# Fitting a nanobody to a DUF433 protein

How can a binder cover exposed aromatic and aliphatic side chains while accommodating the charged and polar groups beside them? That is the problem posed by this site on a bacterial DUF433 domain-containing protein.

Target sequence: MTLNWDNCPAVSRSSDVMSGAVVFAGTRVPVSALFENIEGGATIDDFLSWFEGVTKEQVNEVLEFATSSLAPA

Starting nanobody: QVQLVESGGGLVQAGGSLRLSCAASGITSRISKNGWYRQAPGKERELVAGISYDGSSTYYADSVKGRFTISRDNAKNTVYLQMNSLKPEDTAVYYCAAIDRDSYILRYWGQGTQVTVSS

This is the structural model for those sequences.
């Protein structure tokens, strides 16, 4: 399954940032880092504390975007 | 590879102070941020304090603000946690941890040092 991250307002992509990775808008923090840190046992609050440029709203929007892509029709 | 080793834990009376050290070795240029976690018996591990590699940015949990100070000495590859006005609820195993610069993942952990605060 491939998500179209252009539809997520909390993120951006530019060839000048992290080699074109999907990042939280206004930051260099990859969206993948959210999921990898949670998989490794970090809380969302830990993540926000480590990466102060990322907002709770942005994290919530990313999670809602991912969840909506999995919803039944 | 990065290795983190904590020291400075021990038994202290309430109101007392301890200074924890976290010595880093290996390819320490991979570290972008350092932090201290603690875990009390039966509780989840909690982020207590964090510091950027250049020391310009710090974080403290509300429960320790004003009492704990994180600092670093990059010439020694060492991060410190100065713990003042200690309370029995500060009793925990304290872990040094570090964020990998390139992946943004909390990847490196020490083995932990016990801090026990008696009343």
């Amino acid at each position: 399954m491939t998500l179209n991250w252009d539809n997520c307002p909390a993120v951006s992509r530019s060839s000048d940032v992290m080699s074109g990775a999907v990042v939280f808008a206004g930051t260099r923090v990859p969206v993948s880092a959210l999921f990898e840190n949670i998989e490794g046992g970090a809380t969302i609050d830990d993540f926000l504390s480590w990466f102060e440029g990322v907002t709770k709203e942005q994290v919530n929007e990313v999670l809602e975007f991912a969840t909506s892509s999995l919803a039944p029709a | 590879q990065v290795q983190l080793v904590e020291s400075g834990g021990g038994l202290v009376q309430a109101g007392g102070s301890l200074r924890l050290s976290c010595a880093a070795s290996g390819i320490t240029s991979r570290i972008s941020k350092n932090g201290w976690y603690r875990q009390a018996p039966g509780k989840e591990r909690e982020l207590v304090a964090g510091i950027s590699y250049d020391g310009s940015s710090t974080y403290y949990a509300d429960s320790v603000k004003g009492r704990f100070t994180i600092s670093r000495d990059n010439a020694k590859n060492t991060v410190y946690l100065q713990m003042n006005s200690l309370k029995p609820e500060d009793t925990a195993v304290y872990y040094c941890a570090a964020i990998d610069r390139d992946s943004y993942i909390l990847r490196y952990w020490g083995q932990g040092t016990q801090v026990t605060v008696s009343s």

All structures and binding effects here are inferred by computation, and none is measured. Numbering runs sequentially along each chain rather than following an antibody scheme.

Initially, binder Lys33, Tyr37, Leu47, Ile99 and Leu106 gather around Trp50 on a target helix, while binder Tyr104 lies against target loops. Each round mutates the incumbent, the best design so far, and mutations carry forward only when it is replaced.

## Round 1: Gly35Leu

What does a side chain at this CDR1 position do?

Prediction: The mutation is predicted to be beneficial and joins the incumbent. Glycine only grazes target Trp50, whereas leucine rests against it. The added nonpolar contact probably outweighs the loss of binder Tyr37's hydrogen bond and Leu47's packing with that tryptophan.

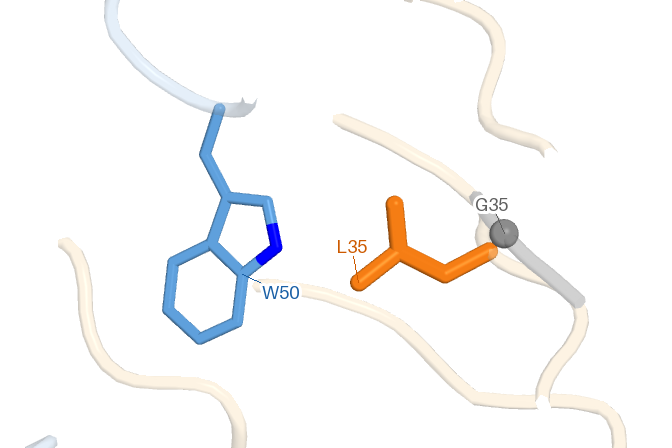
Gly35Leu beside target Trp50, with the old residue gray, the new one orange and the target's blue. Dashes in these pictures mark polar contacts in a single prediction; the text counts only contacts that most of the models share.

## Round 2: Asn34Met + Ser57His + Ile105Val

What comes of mutating every CDR at once?

Prediction: The set is predicted to be neutral, so the incumbent stays. Binder position 34 still has no stable contact, and 57 still skims target Glu52. Val105 reaches target Ala33 and Asn37 as well as isoleucine's partner, Glu36. Binder Lys33 gains contact with target Phe51, and binder Arg107 a salt bridge to Glu36. These gains leave the unchanged outcome unexplained.

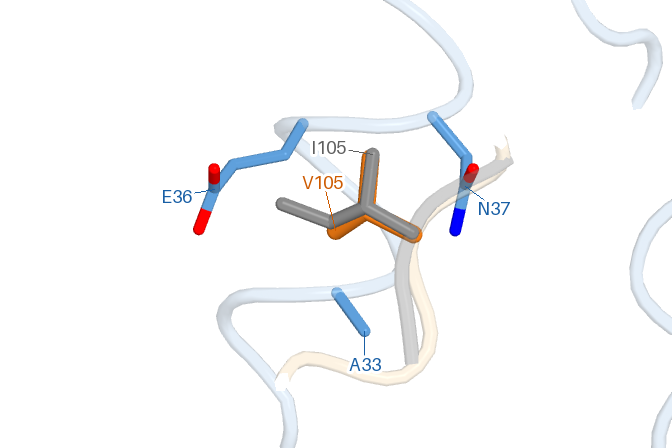
Ile105Val with target Ala33, Glu36 and Asn37.

## Round 3: Lys33His + Tyr104Phe + Ile105Val

How does Val105 fare in different company?

Prediction: This combination is computed to be favorable and becomes the incumbent. His33 keeps lysine's hydrogen bond to the target Trp50 backbone but shifts its packing to Phe51. Phe104, lacking the hydroxyl, retains target Met18, Val29, Pro30 and Phe51 and adds Arg28. Val105 touches target Asn37 besides Glu36. Better packing is plausible, but no single mutation can be credited.

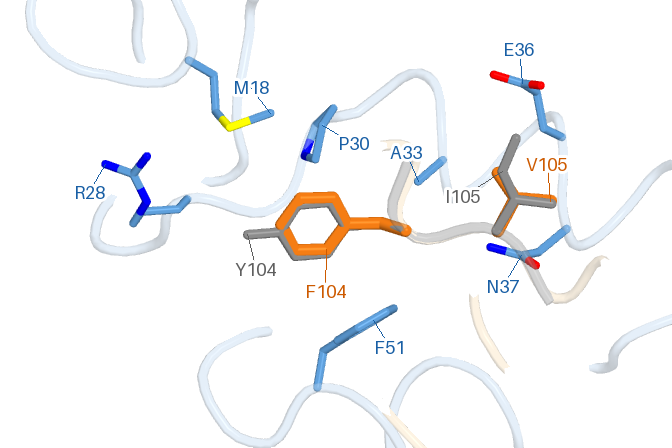
Tyr104Phe + Ile105Val among target Met18, Arg28, Pro30, Ala33, Glu36, Asn37 and Phe51.

## Round 4: Ser103Gly

What happens when this CDR3 serine loses its side chain?

Prediction: The mutation is predicted to be strongly deleterious and is dropped. Serine merely brushes target Ala33, as glycine does Ala33 and Glu36, but binder Val105 loses contact with target Asn37. Glycine's flexibility may unsettle the loop.

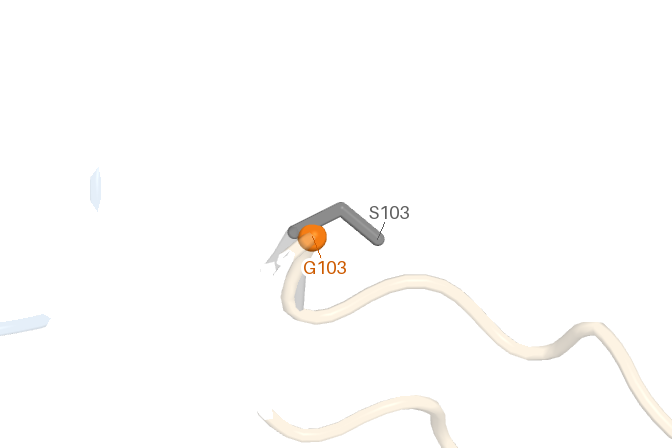
Ser103Gly, with no target residue near enough to draw.

## Round 5: Leu35Tyr

How does an aromatic ring compare with leucine?

Prediction: Tyrosine is computed to be highly unfavorable, and Leu35 stays. Leucine lies against target Trp50, while the mutant cannot be placed reliably on the target. Excess bulk or a poorly accommodated hydroxyl is only a guess.

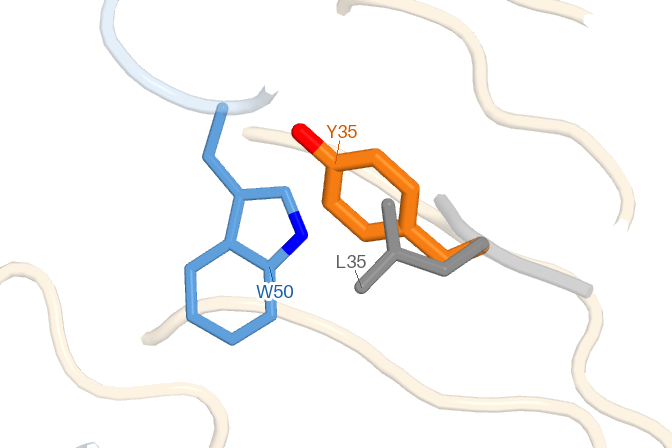
Leu35Tyr with target Trp50.

## Round 6: Phe104Asn

What does a small polar amide do at this CDR3 position?

Prediction: The effect is predicted to be severely deleterious, so phenylalanine remains. Asparagine keeps the backbone hydrogen bond to target Asn37 and contact with Pro30 and Phe51, but gives up Met18, Arg28 and Val29. An amide probably sheds water at a cost that this largely nonpolar patch cannot repay.

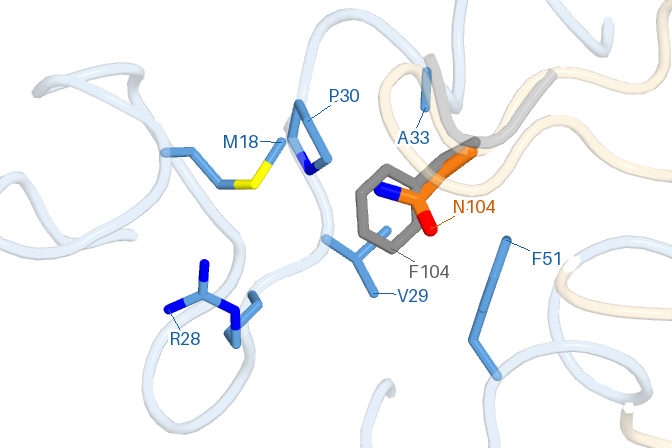
Phe104Asn among target Met18, Arg28, Val29, Pro30, Ala33 and Phe51.

## Round 7: Phe104Met

What about a flexible nonpolar chain there?

Prediction: Methionine is predicted to be beneficial and enters the incumbent. It too gives up target Met18 and Arg28, but holds Val29, Pro30, Phe51 and the backbone bond to Asn37. Binder Tyr37 and Ser57 gain hydrogen bonds to target Trp50 and Glu52, respectively. A pliable chain may let the whole interface settle better.

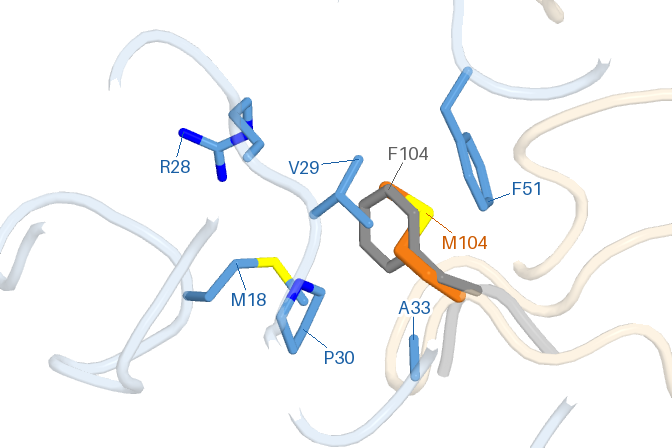
Phe104Met among target Met18, Arg28, Val29, Pro30, Ala33 and Phe51.

## Round 8: Ile99Trp + Leu106Arg + Arg107Tyr

What follows from redistributing bulk and charge across CDR3?

Prediction: The set is computed to be strongly unfavorable and is discarded. The nanobody sits differently, with position 99 leaving target Trp50 and Phe51 for Asp45, Leu48 and Ser49. Arg106 loses leucine's backbone bond to target Asn37 and its contact with Trp50. Tyr107 trades the salt bridge with target Glu36 for a hydrogen bond to the Ser49 backbone and contact with Glu52. The new arrangement apparently fails to compensate.

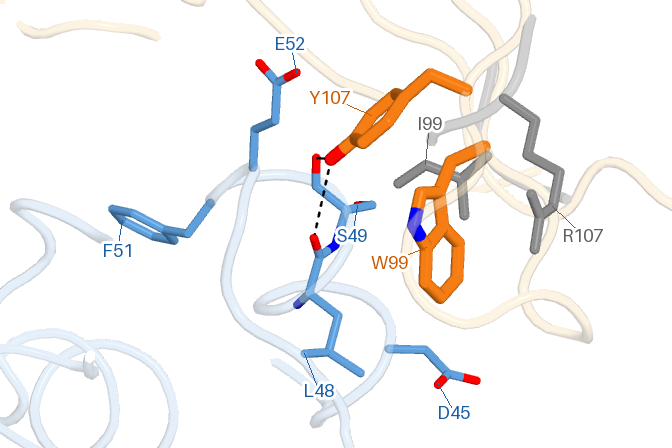
Ile99Trp + Arg107Tyr near target Asp45, Leu48, Ser49, Phe51 and Glu52, with the old binder laid onto the new pose.

## Round 9: Met104Arg

How does a long charged chain compare with methionine?

Prediction: Arginine is predicted to be strongly deleterious, and Met104 stays. It preserves methionine's contacts but brings positive charge close to target Arg28, making repulsion a likely cause. The hydrogen bonds gained in round 7 also disappear.

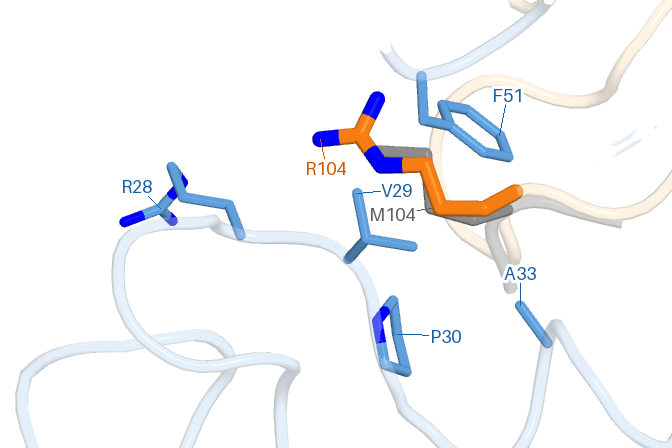
Met104Arg with target Arg28, Val29, Pro30, Ala33 and Phe51.

## Round 10: Leu35Gly + Tyr59Trp + Ile99Tyr

What if position 35 shrinks while 59 and 99 grow?

Prediction: Together these are computed to be highly unfavorable, and none is kept. In the incumbent, Leu35 meets target Trp50, Tyr59 meets target Ser49, and Ile99 spans target Trp50 and Phe51. The mutant has no dependable placement, so contacts cannot assign blame.

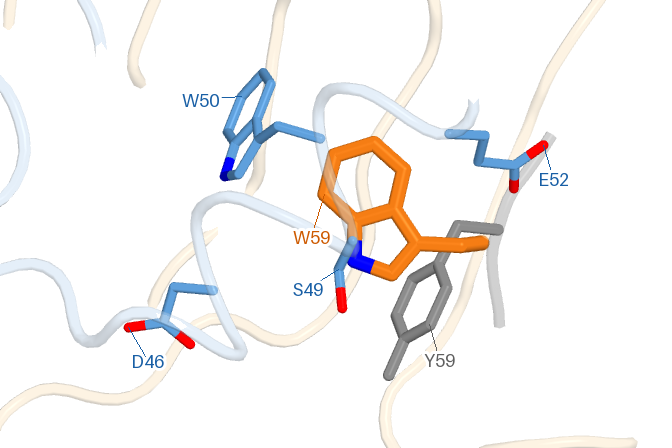
Tyr59Trp with target Asp46, Ser49, Trp50 and Glu52.

## Round 11: His33Phe

Does the kind of ring matter at this CDR1 position?

Prediction: Phenylalanine is predicted to be sharply deleterious, so His33 remains. Either ring lies against target Phe51, though binder Tyr37 loses its hydrogen bond to target Trp50. Histidine's size or polarity may matter, but the contacts hardly explain so large an effect.

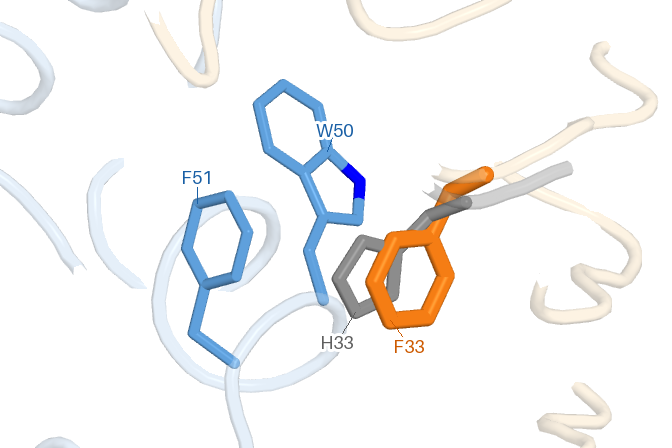
His33Phe beside target Trp50 and Phe51.

## Round 12: His33Asp + Leu35Val + Val105Thr

How do smaller or more polar residues fare?

Prediction: The result is computed to be very unfavorable, and the incumbent stands. The old residues cover target Phe51, Trp50 and the helix bearing Ala33, Glu36 and Asn37. The replacements may cover them poorly, but there is no trustworthy pose to check.

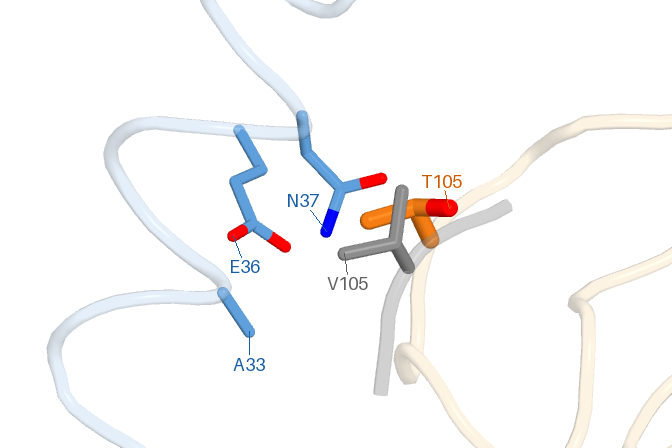
Val105Thr with target Ala33, Glu36 and Asn37.

## Round 13: Ile99Pro

What does proline do near the start of CDR3?

Prediction: It is predicted to be severely deleterious and is not kept. Isoleucine contacts target Trp50 and Phe51, while the mutant's binding geometry is uncertain. Proline restricts the backbone and removes its amide hydrogen, which could distort the loop.

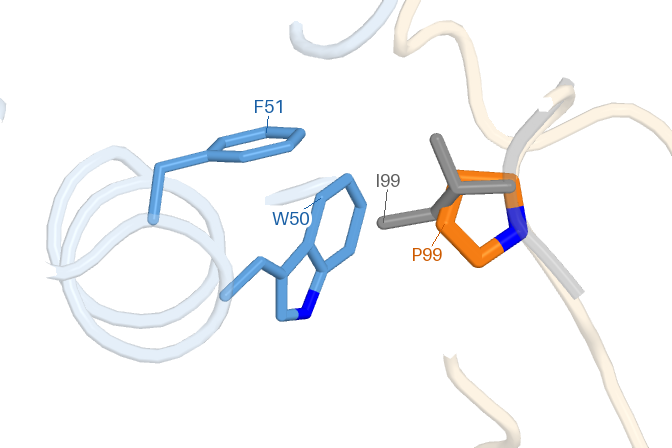
Ile99Pro beside target Trp50 and Phe51.

## Round 14: Arg107Lys

Does it matter which positive residue sits here?

Prediction: The swap is predicted to be neutral, and Arg107 stays. Lysine makes no lasting contact in place of arginine's salt bridge to target Glu36, and binder Val105 loses target Ala33. The bridge may therefore contribute little.

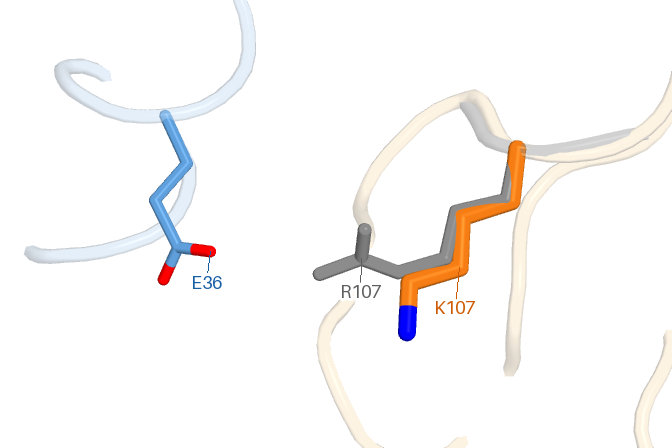
Arg107Lys with target Glu36.

## Round 15: Leu35Phe

How does a ring without a hydroxyl fare at position 35?

Prediction: Phenylalanine is computed to be unfavorable, leaving leucine in place. Both contact target Trp50, so the partner alone does not explain the difference. Alongside tyrosine's result, this suggests that a rigid ring fits less well than a branched chain.

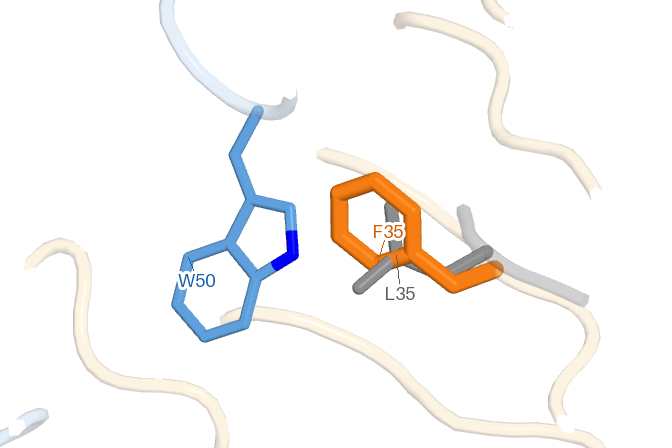
Leu35Phe beside target Trp50.

## Round 16: Tyr59Ser + Ile99Leu + Met104Tyr

What if tyrosine returns to 104 alongside mutations at 59 and 99?

Prediction: The combination is predicted to be strongly deleterious and is dropped. Ser59 scarcely reaches tyrosine's partner, target Ser49. Leu99 keeps isoleucine's contacts, and Tyr104 adds target Met18 to methionine's, but the hydrogen bonds gained in round 7 vanish. The losses may dominate, though no mutation is isolated.

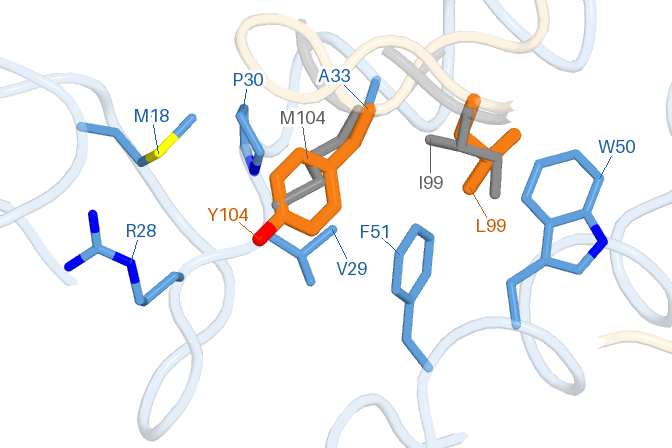
Met104Tyr + Ile99Leu among target Met18, Arg28, Val29, Pro30, Ala33, Trp50 and Phe51.

## Round 17: Ile99Val

What does trimming one carbon do here?

Prediction: The trim is computed to be unfavorable, so Ile99 stays. Valine holds target Trp50 but loses Phe51, and binder Tyr37's hydrogen bond to Trp50 goes too. Valine seems too short to span both aromatics.

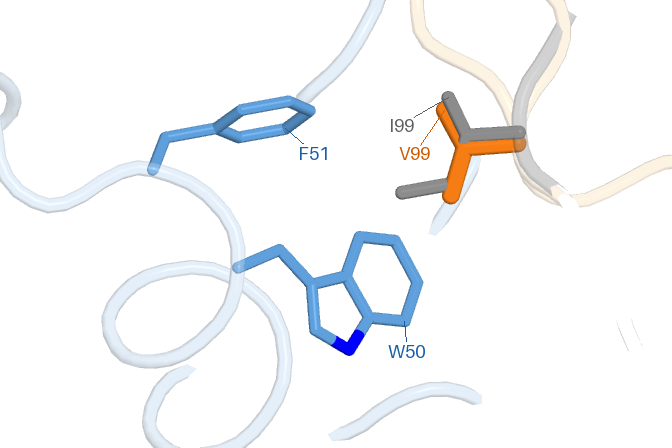
Ile99Val beside target Trp50 and Phe51.

## Round 18: Val105Ala

What happens when valine shrinks to a methyl side chain?

Prediction: Alanine is predicted to be deleterious, and Val105 remains. Contact with target Glu36 survives while Ala33 and Asn37 are lost, probably leaving the helix less well covered.

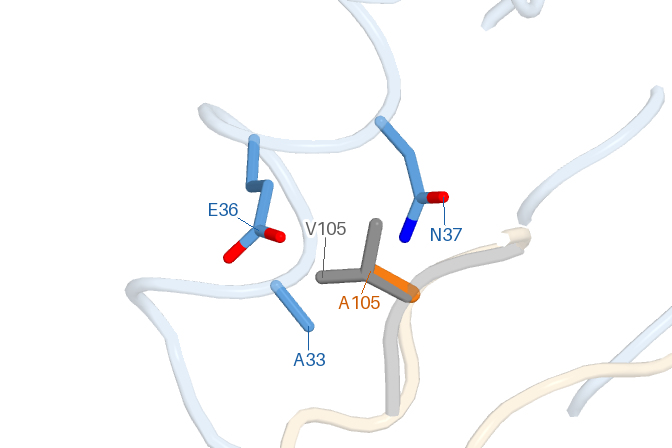
Val105Ala with target Ala33, Glu36 and Asn37.

## Lys33His + Gly35Leu + Tyr104Met + Ile105Val

The best design carries these mutations from rounds 1, 3 and 7. It is computed to be far more favorable than the start, with moderate confidence in its modelled interface.

Final sequence: QVQLVESGGGLVQAGGSLRLSCAASGITSRISHNLWYRQAPGKERELVAGISYDGSSTYYADSVKGRFTISRDNAKNTVYLQMNSLKPEDTAVYYCAAIDRDSMVLRYWGQGTQVTVSS

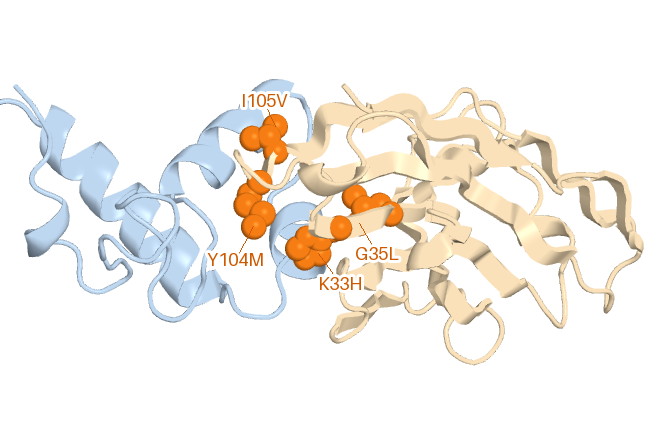
The whole final complex, with the target pale blue, the binder pale orange and side chains that differ from the start as orange spheres.

## What does this target want from a binder?

The predictions favor closely fitted cover for target Trp50 and Phe51: leucine at binder position 35, isoleucine at 99 and histidine at 33, with Leu106 alongside. At binder 104 they favor a flexible, uncharged, nonpolar chain against target Val29, Pro30 and Phe51, and at 105 valine over alanine against the helix.

Around this core, the backbones of binder 104 and 106 hydrogen-bond to target Asn37, binder Tyr37 to target Asp46 and Trp50, and binder Ser57 to target Glu52. Binder Leu47 and Tyr59 add packing whose separate value is untested, while the salt bridge to target Glu36 appears dispensable.

In the binder, the predictions disfavor glycine or aromatic rings at 35, phenylalanine at 33, valine or proline at 99, and glycine at 103. At 104 they argue against a small polar amide and against positive charge beside target Arg28.